# A nanobody against Spo0A, mutation by mutation

Our target is a sporulation initiation factor Spo0A C-terminal domain-containing protein from Bacillota.

Target sequence: MDTAKAKKALKKLAKQKGISERAVRQEIEIAIQEAMKSPDPQAQAFWKSIPHKGEQPTPEEVITYIADMVKE

Starting nanobody, numbered sequentially: QVQLVESGGGVVQAGGSLRLSCAASGSTDRILRVAWYRQAPGNVRRLVAAIVPAVGFTNYEDSVRGRFTISRDNAENTVSLQMNSLKPEDTAIYYCNVKRLGSSGGRVEDSWGQGTQVTVSS

In silico complex, binder last:
């Protein structure tokens, strides 16, 4: 995982939302938990598609994945 | 399989607005990312805006930031691109692109629409 990519993406999203990087990180953690509980197929597909080492993706893994997905 | 149909293109004066829509049909339950690309004559196709529906994260090309807004209507399986303060350099064919997680094997699949022409006159 490229830590610089994750940090850049986090900073960009924080600026876009007008909140701190810590708050963005917390929002992502909550979003992961909500997606894991949701019966919505799109939420389940997104969660399943994220490469991760542990039982679930870390915020850094999620942020990196999202950044890569929107760049092309 | 996902089928994509773009609409909303047309001719508009500089400073005007257009709203593009991308309607998805077929196997739409595993969509990971929706994006708009554009291709001006003599140029390569380039990303304009993207959204990750599961988390609502968006990204924009620098030249359109603050003028264009990508949004999603989950109920209608549509993604829209609101284009404000249009400039002649925004003239291009705009394409909708979807990345979808395949049902078995977990492979990410790309689908493309046919494109819709946007022409901005000065």
């Amino acid at each position: 995982m490229d830590t610089a990519k994750a940090k850049k993406a986090l900073k960009k999203l924080a600026k876009q939302k007008g909140i701190s990087e810590r708050a963005v990180r917390q929002e992502i953690e909550i979003a992961i938990q909500e997606a894991m509980k949701s019966p919505d197929p799109q939420a389940q597909a997104f969660w399943k598609s994220i490469p991760h080492k542990g039982e679930q993706p870390t915020p850094e893994e999620v942020i990196t994945y999202i950044a890569d997905m929107v760049k092309e | 399989q996902v089928q994509l149909v773009e609409s909303g293109g047309g001719v508009v004066q500089a400073g005007g607005s257009l709203r593009l829509s991308c309607a998805a049909s077929g196997s739409t339950d595993r969509i990971l990312r929706v994006a708009w690309y554009r291709q001006a004559p003599g140029n390569v196709r380039r990303l304009v805006a993207a959204i990750v529906p599961a988390v609502g994260f968006t990204n924009y090309e620098d030249s359109v930031r603050g003028r264009f807004t990508i949004s999603r209507d989950n109920a209608e399986n549509t993604v829209s691109l609101q284009m404000n303060s249009l400039k002649p350099e925004d003239t291009a064919i705009y394409y909708c692109n979807v990345k979808r997680l395949g049902s078995s094997g977990g492979r990410v699949e790309d689908s493309w629409g046919q494109g819709t022409q946007v022409t901005v006159s000065s």

Every structure and outcome here is computed by a model, and none is verified by experiment.

## Across the binding loops

We begin with p.Arg33Trp + p.Pro53Tyr + p.Lys99Phe, which is predicted to bind worse. In the binder's CDR1, Arg33 hydrogen-bonds to the backbone of target Met69, while Pro53 and Lys99 only graze the target. The aromatic replacements may crowd the interface, but the model cannot place this candidate reliably. The starting nanobody remains our working design.

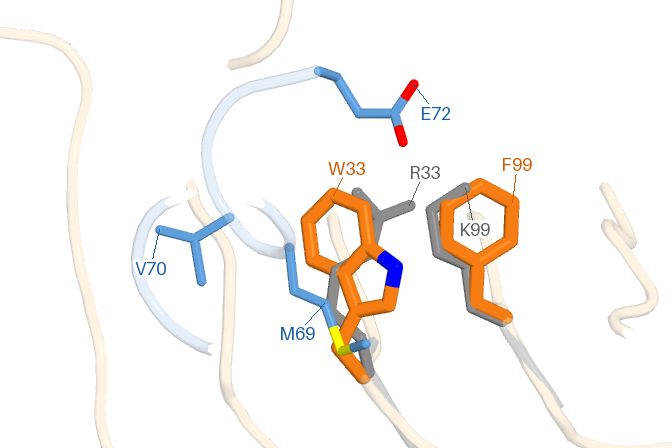
Mutations p.Arg33Trp + p.Lys99Phe are overlaid on the earlier pose, with old side chains gray, new ones orange, and target Met69, Val70 and Glu72 blue. Only one of the repeated predictions is pictured each time, with dashes for its possible hydrogen bonds; the text goes by what most predictions agree on, which may be fewer bonds.

In CDR2, p.Val55Thr + p.Phe57Tyr + p.Asn59Asp is predicted to impair binding. Binder Phe57 ordinarily rests against target Leu13 and Ile66, and binder Asn59 against target Val70. No dependable pose emerges, perhaps because hydroxyls and a negative charge suit this greasy surface poorly.

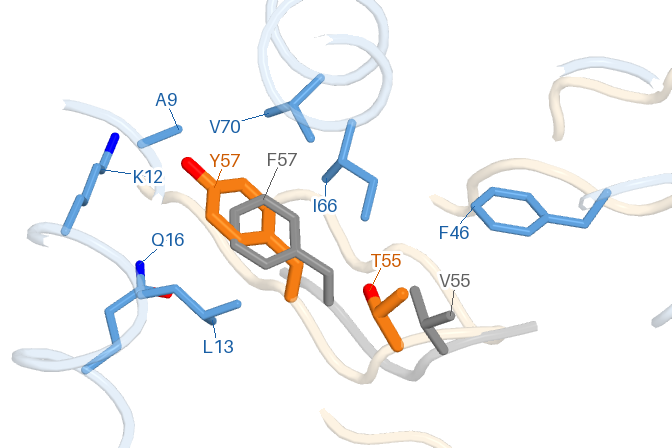
Here are p.Val55Thr + p.Phe57Tyr with target Leu13, Phe46, Ile66 and Val70.

In CDR3, p.Leu101Phe leaves predicted binding about the same. The leucine touches target Ala45 and Ser49, and the ring touches Lys48 and Ser49. That looks like an even trade, and leucine stays.

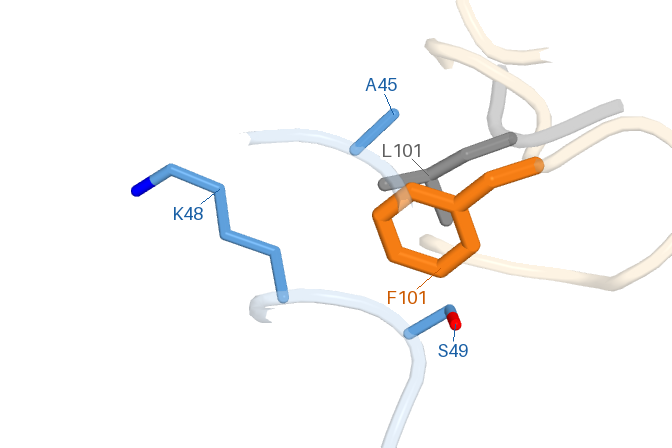
We see p.Leu101Phe beside target Ala45, Lys48 and Ser49.

With p.Leu32Gly + p.Arg33Tyr + p.Leu101Phe, the nanobody is less likely to bind, by the model. Its placement becomes uncertain. Since Phe101 alone is neutral, suspicion falls on CDR1, which loses both a hydrophobic side chain and its hydrogen-bonding arginine.

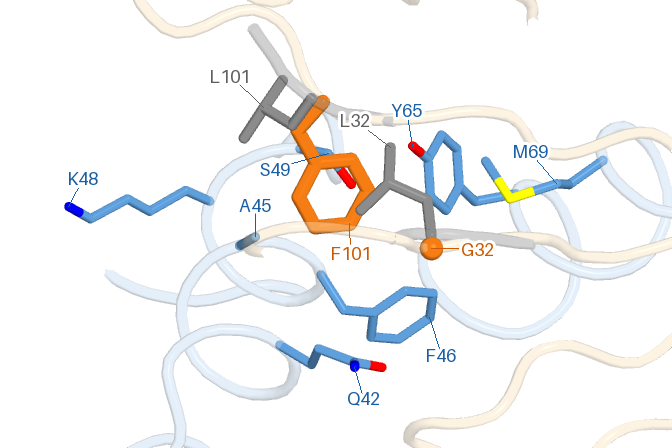
Overlaid on the earlier pose, p.Leu32Gly + p.Leu101Phe appear with target Ala45, Phe46, Ser49 and Met69.

Next, p.Arg30Asn makes little predicted difference and is set aside. Binder Arg30 leans on target Ala45 but sits near the equally positive target Lys48. Asparagine removes the charge and most of the contact, effects that may cancel.

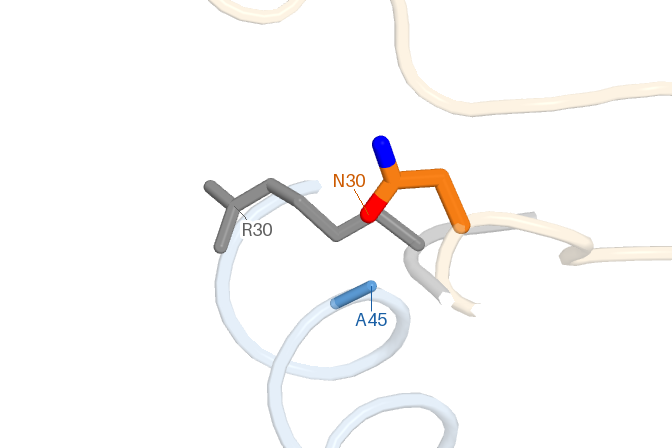
This view shows p.Arg30Asn with target Ala45.

## The surface around target Phe46

The mutation p.Ala54Leu brings a predicted loss. This CDR2 alanine lies against target Phe46, and with leucine the model finds no convincing arrangement. Presumably space is tight, so even a hydrophobic side chain can be too large.

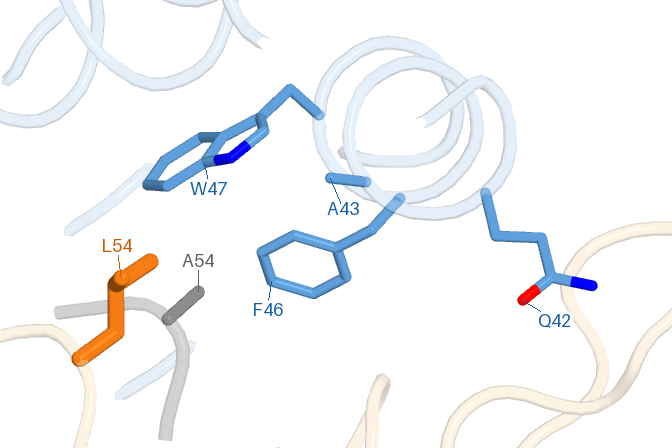
Target Gln42, Ala43, Phe46 and Trp47 accompany p.Ala54Leu.

Back in CDR1, p.Leu32Ser is predicted to bind worse. Binder Leu32 spans target Ala45, Phe46, Ser49 and Met69. A small, polar serine probably cannot cover that largely nonpolar patch, and the pose becomes unreliable.

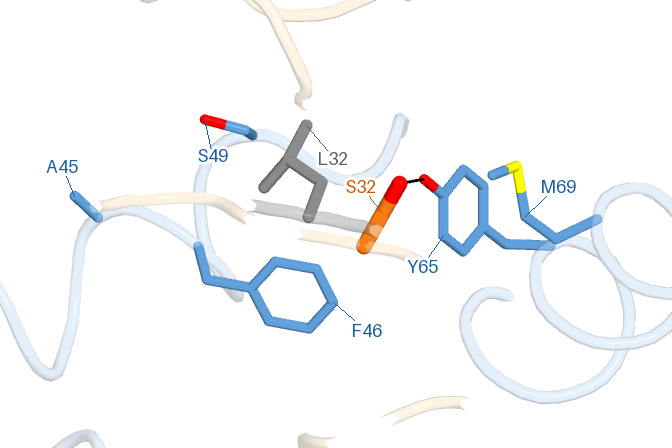
Here is p.Leu32Ser among target Ala45, Phe46, Ser49 and Met69.

The candidate p.Val55Tyr is less likely to bind, by the model. Binder Val55 only brushes target Ala31, Phe46 and Ile66, but light contact need not mean spare room. Tyrosine may be too bulky, though we have no trustworthy pose to check.

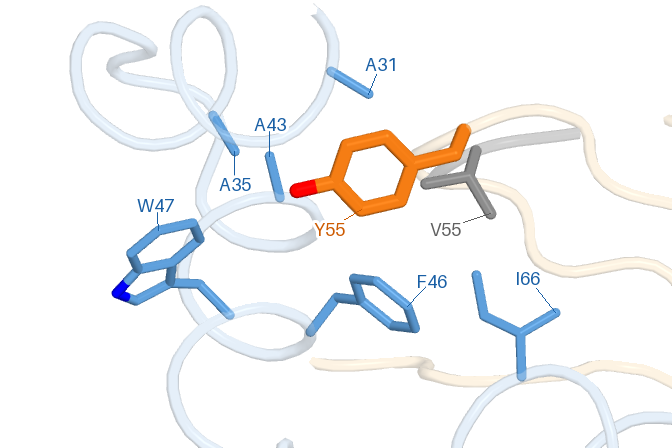
We see p.Val55Tyr with target Ala31, Phe46, Trp47 and Ile66.

Now take p.Leu32Ile, a predicted gain that becomes our working design. Isoleucine keeps the contacts with target Ala45, Phe46 and Met69 and gives up Ser49. Contacts alone do not explain the gain. Branching closer to the backbone may fit the patch better or steady the loop.

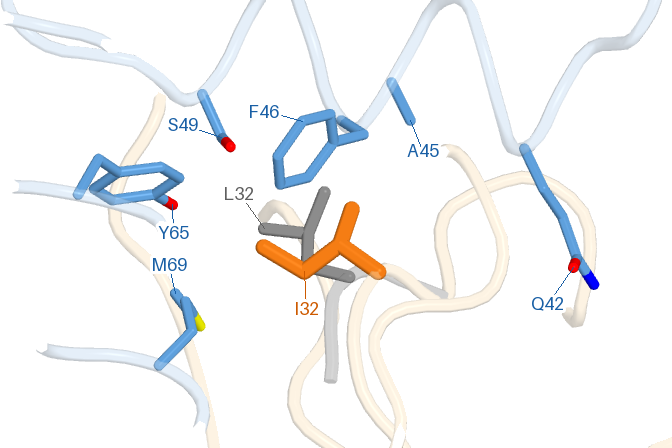
Target Ala45, Phe46, Ser49 and Met69 are drawn around p.Leu32Ile.

## From target Val70 across to Gln42

On this background, p.Ala50Leu + p.Leu101Met + p.Val108Thr is predicted to impair binding. Binder Leu50 still meets target Val70, but in CDR3, Met101 retains only target Ser49, losing Ala45 and Lys48, and Thr108 makes no lasting contact. Binder Asp29 also loses its backbone hydrogen bond to target Gln42. New bonds to target Gln16 and Lys17 apparently fail to compensate.

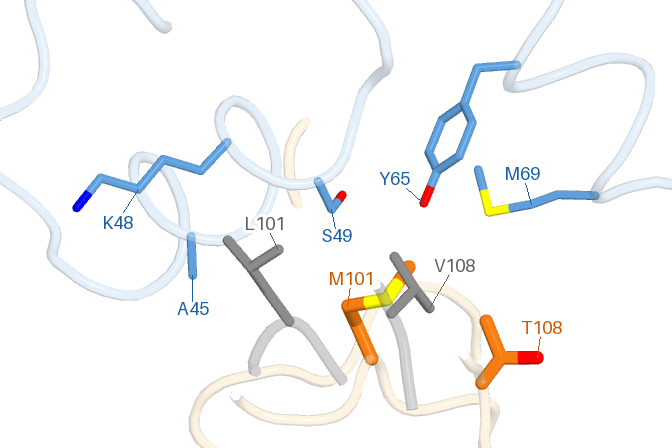
Here are p.Leu101Met + p.Val108Thr with target Ala45, Lys48, Ser49 and Met69.

With p.Phe57Val, predicted binding is essentially unchanged, so phenylalanine stays. The ring reaches target Leu13, Lys17, Val24 and Ile66, whereas valine reaches only Ile66. Those extra contacts seem to be worth little.

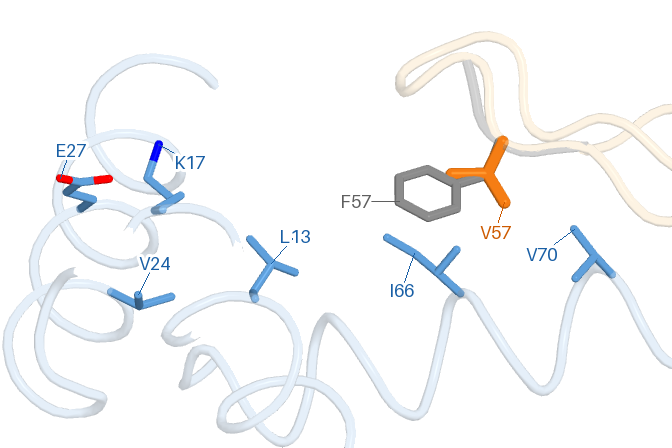
This view shows p.Phe57Val with target Leu13, Lys17, Val24 and Ile66.

The combination p.Asp29Asn + p.Ile31Leu + p.Val108Met gives a predicted loss. Binder Leu31 gains a backbone hydrogen bond to target Gln42, but binder positions 28 and 29 lose theirs, while Met108 remains peripheral. Even conservative mutations may shift a loop enough to spoil its backbone pairing.

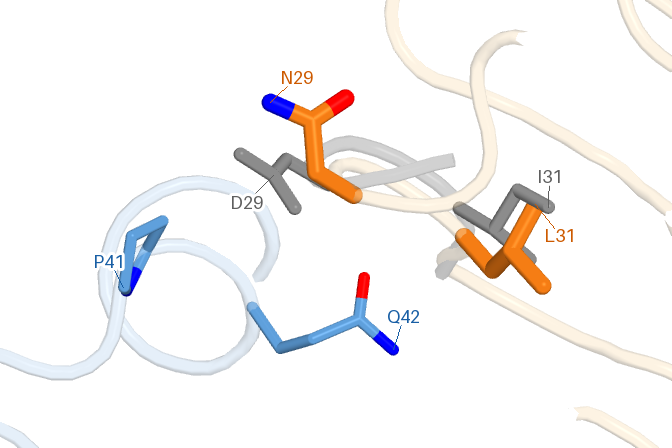
Target Pro41 and Gln42 accompany p.Asp29Asn + p.Ile31Leu.

Next comes p.Arg30Leu + p.Ile32Leu + p.Ala50Gly, predicted to bind far worse. It undoes the favorable isoleucine, replaces the arginine beside target Ala45, and removes the methyl group touching target Val70. Without a credible pose, we cannot divide the blame.

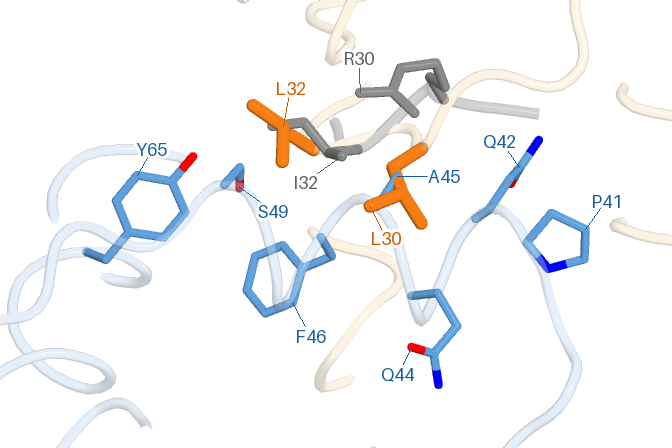
On the earlier pose, p.Arg30Leu + p.Ile32Leu are overlaid beside target Gln42, Ala45 and Phe46.

The candidate p.Arg30Asn + p.Val34Tyr + p.Ser103Glu is predicted to improve binding, and all three mutations are carried forward. Where binder Val34 makes no consistent contact, tyrosine reaches target Gln42 and hydrogen-bonds to it, and binder Ile31 settles against the same glutamine. Binder Asn30 removes the like charge near target Lys48, while Glu103 stays off the interface. Meanwhile, binder Phe57 leaves target Leu13 and Lys17 for Val70. The tyrosine's reach is a plausible explanation, but no candidate isolates it.

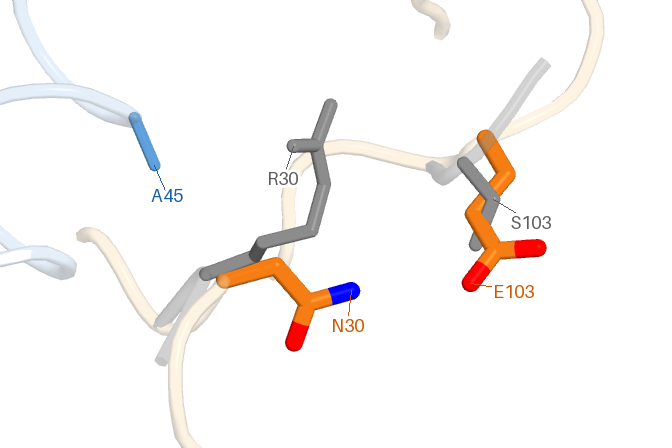
Here are p.Arg30Asn + p.Ser103Glu with target Ala45.

## The Ile66 helix and the CDR1 edge

We return to p.Phe57Val, which now makes binding more likely, by the model, and joins the working design. Valine preserves the contacts with target Ile66 and Val70, and binder Val55 closes on target Phe46, although binder Arg72 loses its hydrogen bond to target Gln42. The smaller side chain may let CDR2 sit more snugly. Notice that the same mutation is neutral in one background and helpful in another.

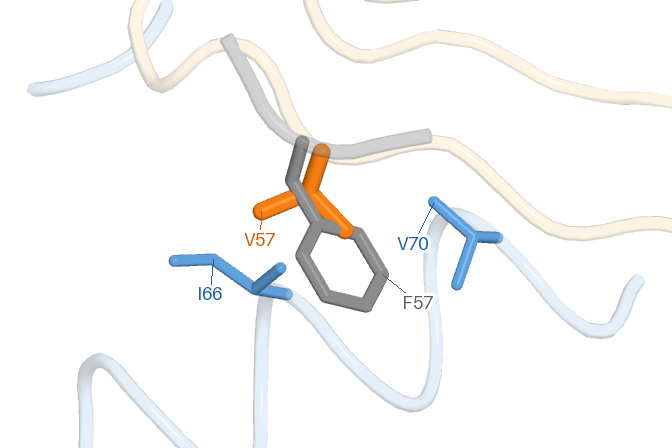
We see p.Phe57Val beside target Ile66 and Val70.

For p.Ile31Leu + p.Arg33Asn + p.Ala50Leu, the predicted loss is large. Binder Leu31 still touches target Gln42, but the short Asn33 lacks arginine's hydrogen bond to the target Met69 backbone. Binder Leu50 now touches target Met69 as well as Val70, while binder Ile32 and Val57 lose those respective contacts. The added bulk may displace its neighbors.

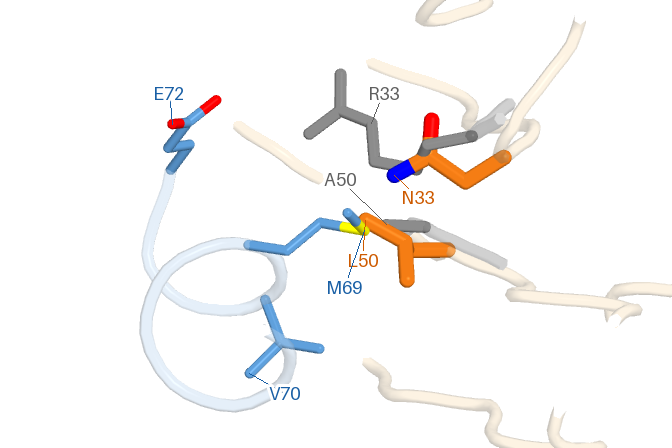
Target Met69, Val70 and Glu72 are drawn with p.Arg33Asn + p.Ala50Leu.

The candidate p.Asn30Val + p.Ile31Asn + p.Val57Glu is predicted to bind much worse. Binder Val30 gains contact with target Ala45, but Asn31 scarcely reaches target Gln42. Binder Glu57 lies against target Ile66 and Val70, where its charge probably sheds water without finding a partner.

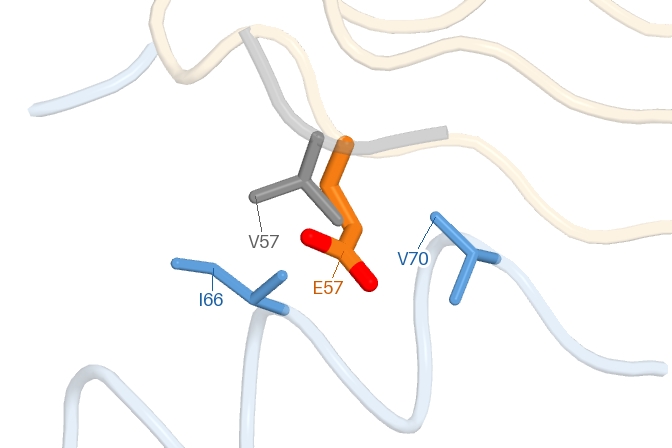
This view shows p.Val57Glu with target Ile66 and Val70.

With p.Thr28Ser, the prediction hardly moves, and threonine stays. Either residue hydrogen-bonds to target Gln42 through its own backbone, which likely makes the methyl group dispensable.

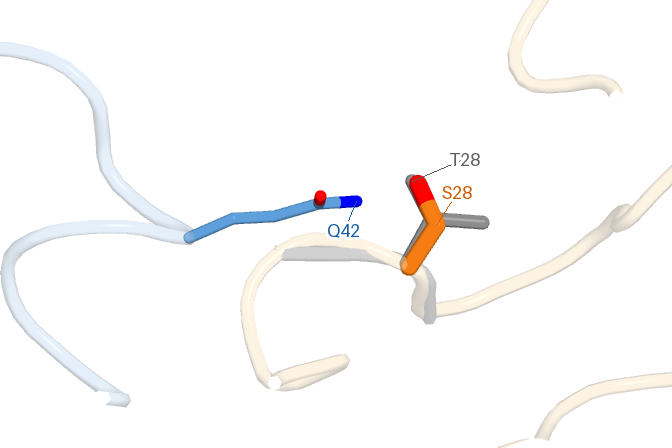
Here is p.Thr28Ser beside target Gln42.

## The whole interface

The best design carries p.Arg30Asn + p.Leu32Ile + p.Val34Tyr + p.Phe57Val + p.Ser103Glu. It is predicted to bind far better than the start, with a confidently modelled interface.

Final sequence: QVQLVESGGGVVQAGGSLRLSCAASGSTDNIIRYAWYRQAPGNVRRLVAAIVPAVGVTNYEDSVRGRFTISRDNAENTVSLQMNSLKPEDTAIYYCNVKRLGESGGRVEDSWGQGTQVTVSS

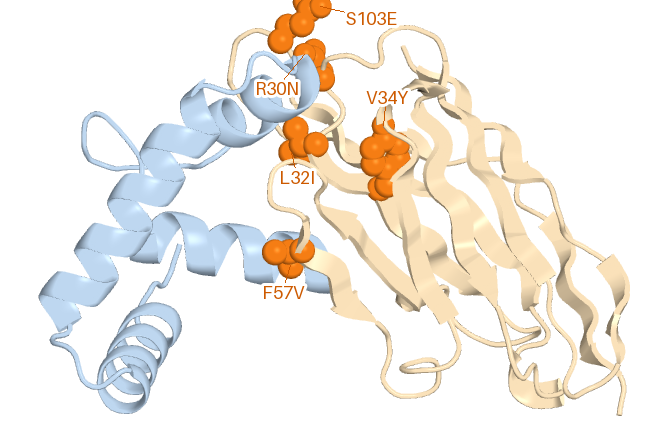
The final complex shows the target in pale blue, the binder in pale orange, and mutated side chains as orange spheres.

So what does this target want? The predictions favor compact hydrophobic side chains against its helices: binder Ile32 on target Ala45, Phe46 and Met69; binder Val52, Ala54 and Val55 around target Phe46; and binder Ala50 and Val57 on target Val70. At the edge, binder position 101 accepts leucine or phenylalanine.

They also favor hydrogen bonds around that core. Target Gln42 pairs with binder Tyr34 and the backbone of positions 28 and 29. Binder Arg33, Asn59 and Tyr37 reach the target backbone at Met69, Val70 and Glu72, respectively.

The predictions argue against bulk at binder positions 54 and 55, and against a small polar residue at 32. Less certainly, because these mutations come in groups, they discourage replacing Arg33, resizing Ala50, disturbing the CDR1 backbone or putting a charge at 57.